Researcher: The target is a Bacteroidota cAMP-binding domain, from CRP or a regulatory subunit of cAMP-dependent protein kinases.

Target sequence: MTGVSEIKRSLLSVHQFSEEQLSLFTDRVIFNSLKKKDLLIKENQVSDGIAFILTGSFRVFKKSNNKELTIKFFVENNWMADLESLLTQQPSKNYIEAIEDSEIASITLRDIHMLMDSHPCFRMLNGLLSDLTIPTSYIATISSKNPDERYKELLLKHPQWVNRFPQMLIASYLGMTPETLSRVRARMK

Starting minibinder: MKRLLRFIFFYLLELLYQGNSRRFFKDFREVFEIAKRGGMSPEEFMEIFEEVAEEFKEEVKRR

Structure prediction before any mutation:
């Protein structure tokens, strides 16, 4: 009940779907639970759909030179997918990992297309894509900024992330060590 | 690839229509690079974008 209501609210945020139309969508959704550190998307998997976060949170990361490079976070009421794998239908190069015990609802791209074929109103689901796109080069964007600037920008754009996620993951996202982040945060008090 | 790409192009054009040109160019470039890595030629990519842009123009007229 509660999970279905949240999905319907998300759909209504992009188009005024009727209750019948909302049910057509939610009838195709599959609910899953993931534990902390479970991977929604593993290396070498091809993505076949999108997932809605009912409770919990996720991050997107890449592995490079024995380091994990955190490039995005997702929280409740976000839709998530590996857009590159979904679009190309080639294995994913990104990992999508649960940061905490999480509950999600998934729907396949195939089912979305079937809905669009039978009910043209579902073309308005393109509004959900705002959650899915990942800025081309977040790391390149922040590499020209000092640590204080990186942290201030994050506080301005996503204040809830800073206090919700482990400091190690925030540091990874900002391209700095946990020690540097600790010093930066102390300077901002 | 083509069907999802058309879906994404409507999203991108909506960004541009709303005046969010900075986000549009960032996301457009990423999608272009993804499509290229997936084997789509720049010519085919732009042909699809142009088709969707015409469809978007007709939709905007109805608003």
């Amino acid at each position: 009940m509660t999970g279905v209501s949240e999905i319907k609210r998300s759909l209504l945020s992009v188009h005024q779907f009727s209750e019948e139309q909302l049910s057509l969508f939610t009838d195709r959704v599959i609910f899953n639970s993931l534990k902390k550190k479970d991977l929604l998307i593993k290396e070498n998997q091809v993505s076949d759909g999108i997932a809605f976060i009912l409770t919990g949170s996720f991050r997107v990361f890449k592995k490079s030179n024995n380091k994990e490079l955190t490039i995005k976070f997702f929280v409740e009421n976000n839709w998530m997918a590996d857009l590159e794998s979904l679009l190309t239908q080639q294995p994913s190069k990104n990992y999508i990992e649960a940061i905490e015990d999480s509950e999600i609802a998934s729907i396949t791209l195939r089912d979305i297309h079937m809905l669009m074929d039978s009910h043209p109103c579902f073309r308005m689901l393109n509004g959900l894509l705002s959650d899915l796109t990942i800025p081309t080069s977040y790391i390149a964007t922040i590499s020209s900024k000092n640590p204080d600037e990186r942290y201030k920008e994050l506080l301005l754009k996503h204040p809830q992330w800073v206090n919700r996620f482990p400091q190690m993951l925030i540091a990874s996202y900002l391209g700095m060590t946990p020690e540097t982040l600790s010093r930066v945060r102390a300077r901002m008090k | 690839m083509k069907r999802l790409l058309r879906f994404i192009f409507f999203y991108l054009l909506e960004l541009l229509y709303q005046g969010n040109s900075r986000r549009f160019f960032k996301d457009f470039r990423e999608v272009f690079e993804i499509a290229k890595r997936g084997g789509m030629s720049p010519e085919e990519f732009m042909e699809i974008f142009e088709e969707v842009a015409e469809e978007f123009k007709e939709e905007v007229k109805r608003r």

All structures and effects on binding here are computed by a structure prediction model, not measured.

The binder's Arg3, in helix 1, rests against target His113 and forms a salt bridge with Asp117. Does R3Y push affinity up or down?

Modeller: Down, and steeply, in the prediction. The variant has no reliable pose, so its contacts cannot be read, but losing the charge that pairs with target Asp117 is a plausible cause. The starting design remains our reference.

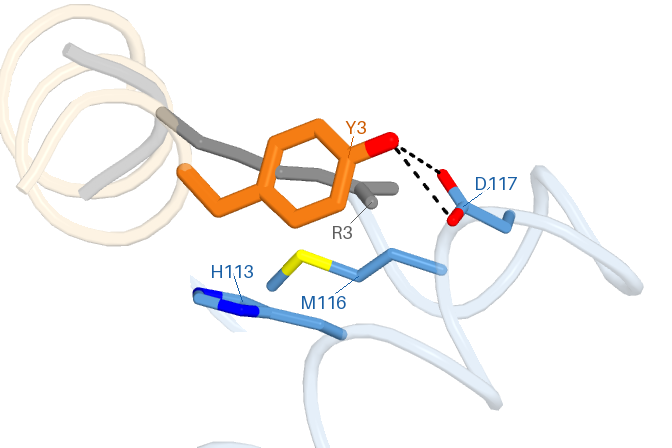
R3Y beside target His113, Met116 and Asp117, with the old side chain gray, the new one orange and target residues blue. Only one of the repeated predictions is pictured each time, with dashes for its possible hydrogen bonds; the description keeps to bonds found in a majority of the models.

Researcher: The binder's Leu4 sits against target Leu86, Leu87 and Leu109. Does L4W leave binding intact?

Modeller: Yes, and predicted binding improves greatly. Trp4 keeps those leucines, reaches target His113 and hydrogen-bonds to Asn126. The indole probably fills this hydrophobic patch more fully while its NH supplies a polar anchor. Nearby contacts rearrange too: binder Phe10 meets target Arg123, and binder Leu5 leaves target Leu87. This becomes the reference.

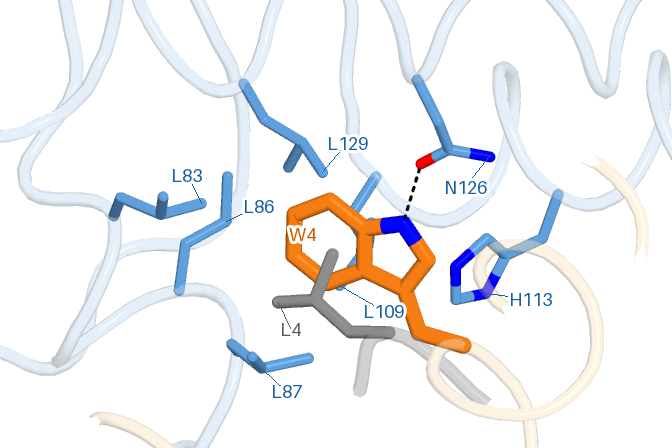
L4W among target Leu86, Leu87, Leu109, His113 and Asn126.

Researcher: In that reference, binder Tyr11 lies against target Met124, Asn126 and Gly127. Suppose someone swaps in Y11N. Is that an upgrade?

Modeller: No, a large predicted downgrade, with no dependable placement of the binder. Asparagine is likely too small and polar to cover the surface under the tyrosine ring.

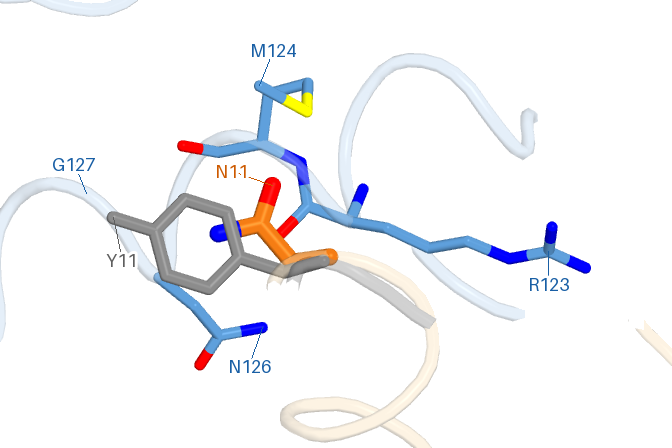
Y11N laid onto the earlier pose, with target Arg123, Met124, Asn126 and Gly127.

Researcher: Binder Phe7 touches target His113, Met116 and Asp117, while binder Arg23, in helix 2, hydrogen-bonds to the backbone of target Gly127. Should F7Y with R23K be considered a downgrade?

Modeller: No, a predicted upgrade, and both mutations join the reference. Tyr7 stays against target His113 and Met116 and gains a hydrogen bond to Asp117, whereas Lys23 only grazes target Gly127 and Ser130. The new hydroxyl bond may help, but the two mutations' contributions cannot be separated.

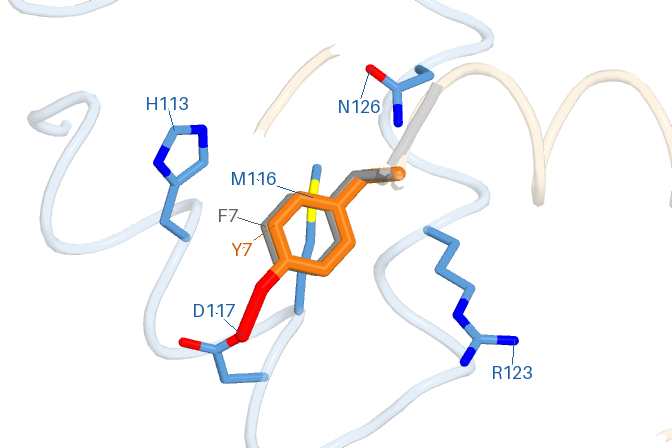
F7Y with target His113, Met116, Asp117, Arg123 and Asn126.

Researcher: Binder Phe10 leans on target Arg123, and binder Glu14 on target Met124. Which way do F10K and E14I together move affinity?

Modeller: Far down, by the model's estimate. Neither new side chain holds a steady contact, the pose shifts, and the salt bridge from binder Glu59 to target Arg123 disappears. Lysine may be unwelcome near that arginine, though E14I could share the blame.

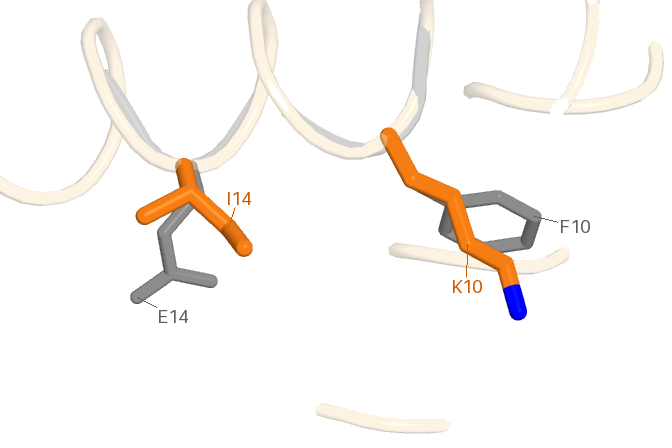
F10K and E14I, with the old binder laid onto the new pose.

Researcher: Binder Tyr7 touches target His113 and Met116 and hydrogen-bonds to Asp117. Does binding survive Y7S?

Modeller: Yes, predicted binding is essentially untouched. Ser7 still meets target Met116 and now hydrogen-bonds to Asn126 through both backbone and side chain. These bonds may offset the loss of the ring and its link to Asp117. The reference keeps Tyr7.

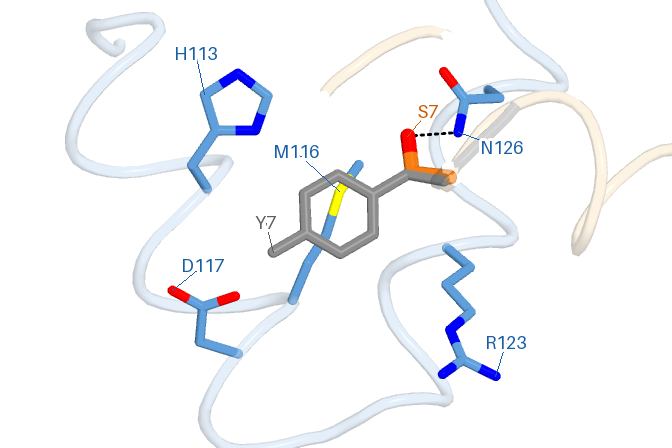
Y7S near target His113, Met116, Asp117 and Asn126.

Researcher: Binder Glu30, in helix 2, touches and hydrogen-bonds to target Thr133. Would swapping in E30D be an upgrade?

Modeller: No, more of a wash in the prediction. The shorter Asp30 only brushes target Thr133, which suggests the hydrogen bond contributes little. Glu30 stays in the reference.

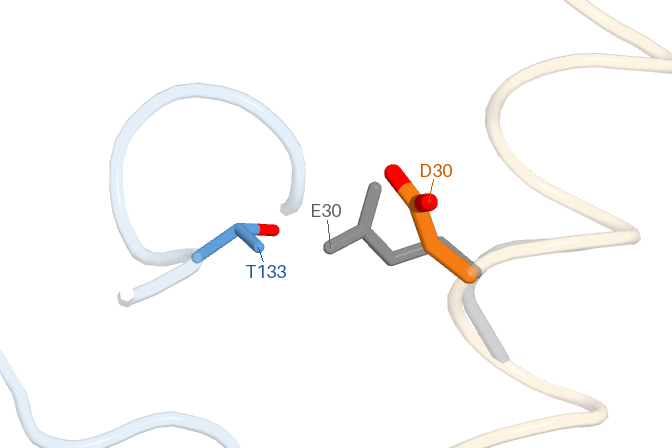
E30D beside target Thr133.

Researcher: Binder Lys23 grazes target Gly127 and Ser130, and the backbone of binder Gly38 hydrogen-bonds to target Gln90. Is K23L with G38S a downgrade from the reference?

Modeller: Yes, a predicted downgrade. Leu23 finds no lasting contact, and Ser38 touches target Thr88 in place of the Gln90 bond. Binder Arg37 also loses its packing against target Glu84. A side chain at position 38 may disturb the close approach that glycine allows, but neither mutation is isolated here.

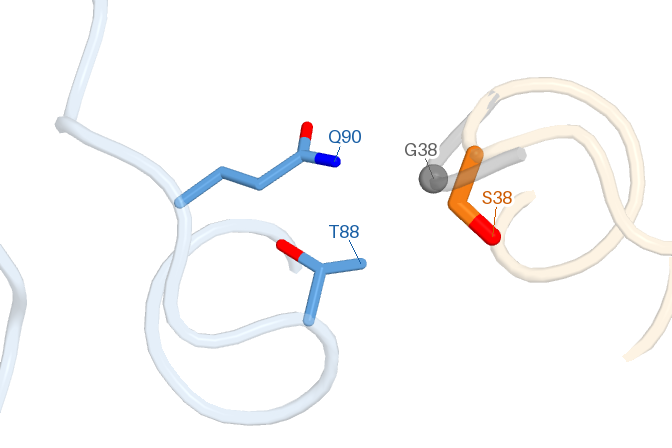
G38S with target Thr88 and Gln90.

Researcher: Binder Tyr11 covers target Met124, Asn126 and Gly127. Does Y11D raise or lower affinity?

Modeller: It lowers predicted affinity sharply. Asp11 hydrogen-bonds to target Asn126 but loses the ring's packing, and the pose shifts. Binder Met1 leaves target Leu87 and Thr88, while binder Trp4 trades target His113 for Ile50 and Ile112. A polar bond apparently cannot replace the broad contact of tyrosine.

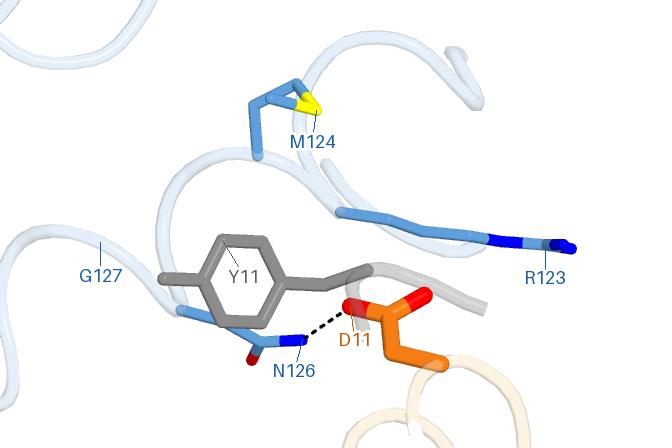
Y11D with target Arg123, Met124, Asn126 and Gly127.

Researcher: Does Y11L, which offers a hydrophobic side chain to that same target patch, leave binding intact?

Modeller: No, it severely impairs modelled binding. The binder adopts a different pose, in which Leu11 has no stable partner. Hydrophobicity alone seems insufficient, perhaps because branched leucine lacks the reach and flat face of tyrosine.

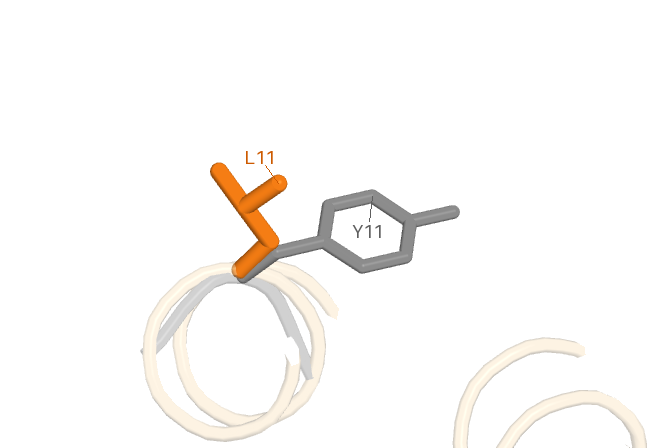
Y11L, with the old binder laid onto the new pose.

Researcher: Suppose Y7M replaces the binder tyrosine that touches target His113 and Met116 and bonds to Asp117. Is that an upgrade?

Modeller: No, a major downgrade in the prediction. Met7 retains only target Met116. Since serine is tolerated here, the likely problem is that methionine gives up the ring's contacts without making any compensating hydrogen bond.

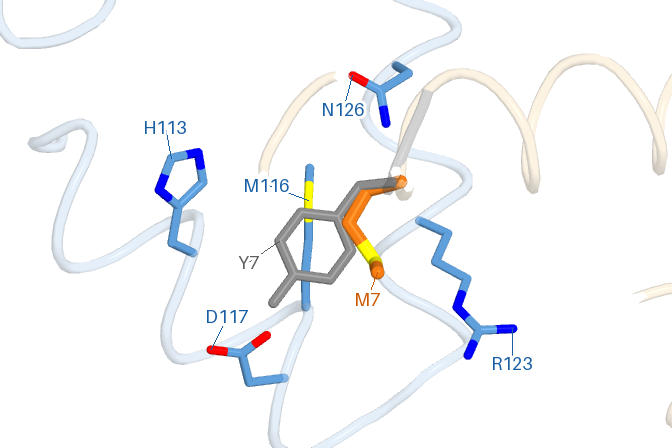
Y7M near target His113, Met116, Asp117 and Asn126.

Researcher: Binder Glu30 has its contact and hydrogen bond with target Thr133. Should E30L count as a downgrade?

Modeller: No, it is a computed upgrade and becomes the reference. Leu30 nestles against target Leu129, Ser130 and Thr133. Given the neutral result for aspartate, this site seems to reward nonpolar coverage more than an acidic group, which is costly to strip of water.

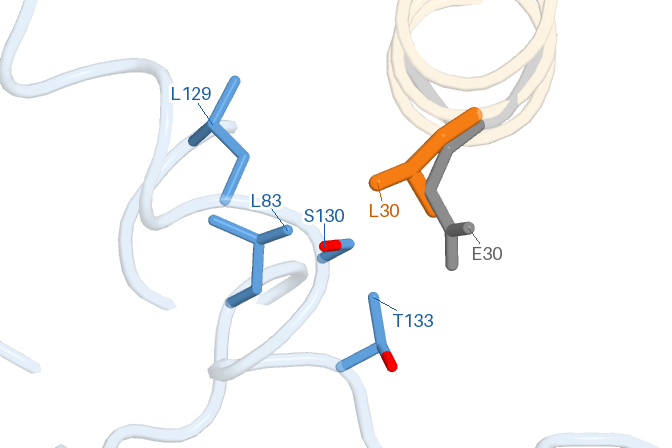
E30L with target Leu83, Leu129, Ser130 and Thr133.

Researcher: Binder Tyr11 rests on target Met124, Asn126 and Gly127, and binder Ile34 on target Leu83, Glu84 and Leu87. Do Y11S and I34L together push affinity up or down?

Modeller: Down by a wide margin, as modelled. Leu34 keeps the same partners, but Ser11 only skims target Arg123 and Asn126. Binder Tyr7 gains a backbone hydrogen bond to target Asn126. The other position 11 variants make the missing ring the likelier cause, although the effect of I34L alone is unknown.

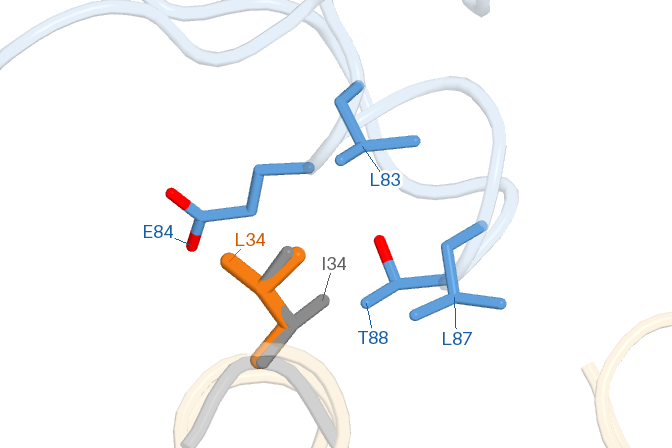
I34L with target Leu83, Glu84, Leu87 and Thr88.

Researcher: Y11H puts a different ring where binder Tyr11 meets target Met124, Asn126 and Gly127. Does that preserve binding?

Modeller: No, predicted binding suffers badly. His11 touches only target Asn126, and binder Tyr7 exchanges target His113 for Arg123. The smaller, more polar ring probably cannot span the patch as tyrosine does.

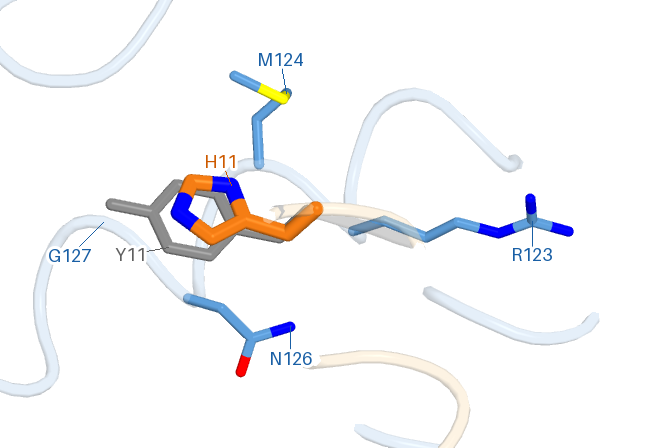
Y11H with target Arg123, Met124, Asn126 and Gly127.

Researcher: Binder Ile8 contacts target Asn126 and Leu129. If someone swaps in I8N, is that an upgrade?

Modeller: No, a predicted downgrade. Asn8 keeps target Asn126 but loses Leu129. Binder Trp4 leaves target Leu86 and Leu109 and bonds to the Leu87 backbone, while binder Met1 loses its contact with that leucine. Isoleucine may help seat the tryptophan in its hydrophobic patch.

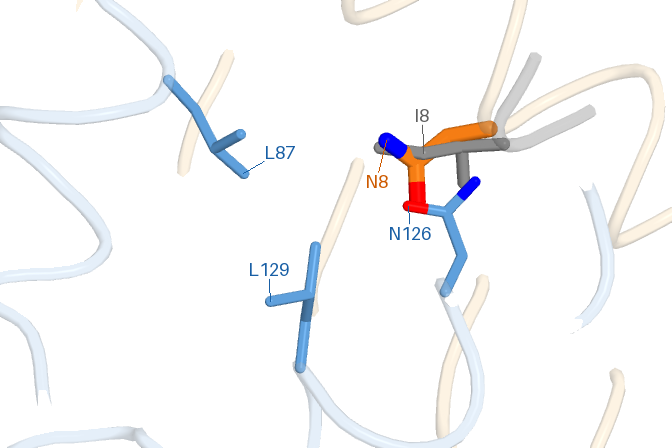
I8N with target Leu87, Asn126 and Leu129.

Researcher: Binder Phe10 lies against target Arg123. Is F10R a step down from the reference?

Modeller: Yes, a step down in predicted binding. Arg10 still touches target Arg123, but brings a positive charge close to another. Repulsion is the likely cost, whereas an aromatic face can pair favorably with arginine.

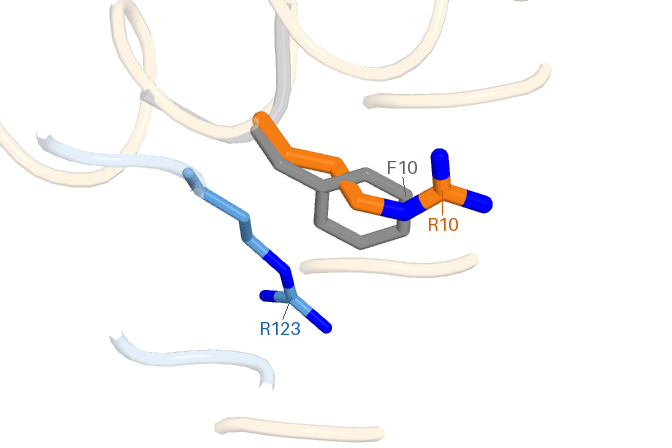
F10R beside target Arg123.

Researcher: With Leu30 now in the binder, Tyr7 still meets target His113, Met116 and Asp117. Does Y7S move affinity up or down in this background?

Modeller: Neither direction, it seems from the prediction. Ser7 again touches target Met116 and makes backbone and side-chain hydrogen bonds to Asn126, which supports the idea of an alternative polar anchor. Tyr7 stays.

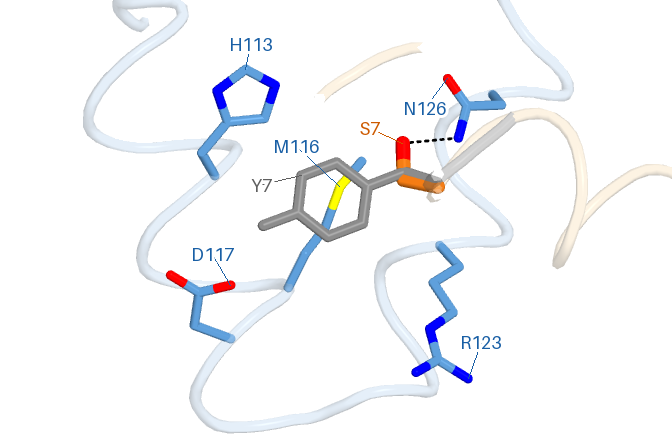
Y7S with target His113, Met116, Asp117, Arg123 and Asn126.

Researcher: Binder Trp4 touches target Leu86, Leu87, Leu109 and His113 and bonds to Asn126, while binder Ile8 meets target Asn126 and Leu129. Does W4N with I8S leave binding intact?

Modeller: Yes, computed binding is about the same. Asn4 touches target Leu87 and hydrogen-bonds to His113 and the backbones of Leu86 and Leu87. Ser8 bonds to target Asn126, and binder Met1 loses target Leu87. This polar network may make up for the lost packing, and without tryptophan there may be less need for isoleucine beside it. Neither mutation is assessed alone, and the reference is unchanged.

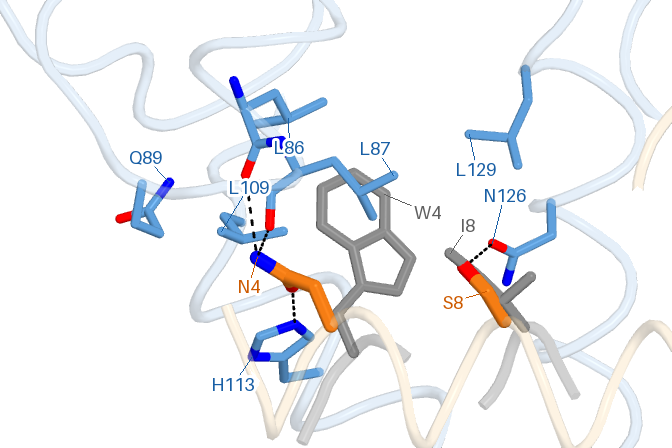
W4N and I8S among target Leu86, Leu87, Leu109, His113, Asn126 and Leu129.

Researcher: Which design comes out best overall?

Modeller: The one carrying L4W, F7Y, R23K and E30L. It is predicted to bind far better than the start, and its interface is modelled with confidence.

Final sequence: MKRWLRYIFFYLLELLYQGNSRKFFKDFRLVFEIAKRGGMSPEEFMEIFEEVAEEFKEEVKRR

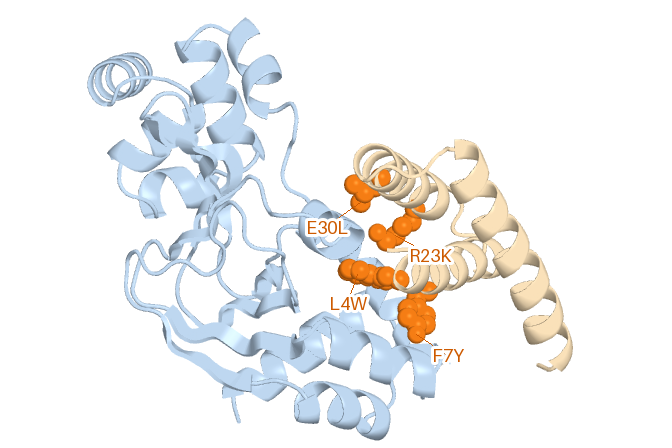
The final complex, with the target pale blue, the binder pale orange and the side chains changed by L4W, F7Y, R23K and E30L as orange spheres.

Researcher: What does this target want from a binder?

Modeller: The predictions favor an interface built around binder helix 1. Tyr11 is the most consistently demanding residue, apparently because its broad ring covers target Met124, Asn126 and Gly127. Trp4 suits the target's Leu86, Leu87 and Leu109 patch, with hydrophobic Ile8 alongside, although the hydrogen-bonding pair Asn4 and Ser8 does about as well. Position 7 favors a hydroxyl that finds a partner, either tyrosine to target Asp117 or serine to target Asn126. Positively charged Arg3 complements target Asp117, and aromatic Phe10 suits target Arg123.

On binder helix 2, the predictions favor nonpolar leucine at position 30 against target Leu129, Ser130 and Thr133. The best design also keeps Ile34 against target Leu83 and Leu87, Gly38 near target Gln90, and salt bridges from binder Arg37 to target Glu84 and from binder Glu59, in helix 3, to target Arg123, though their individual worth is untested.

The predictions argue against smaller residues at binder position 11, tyrosine at 3, methionine at 7, asparagine at 8 beside Trp4, positive charge at 10, and K23L combined with G38S.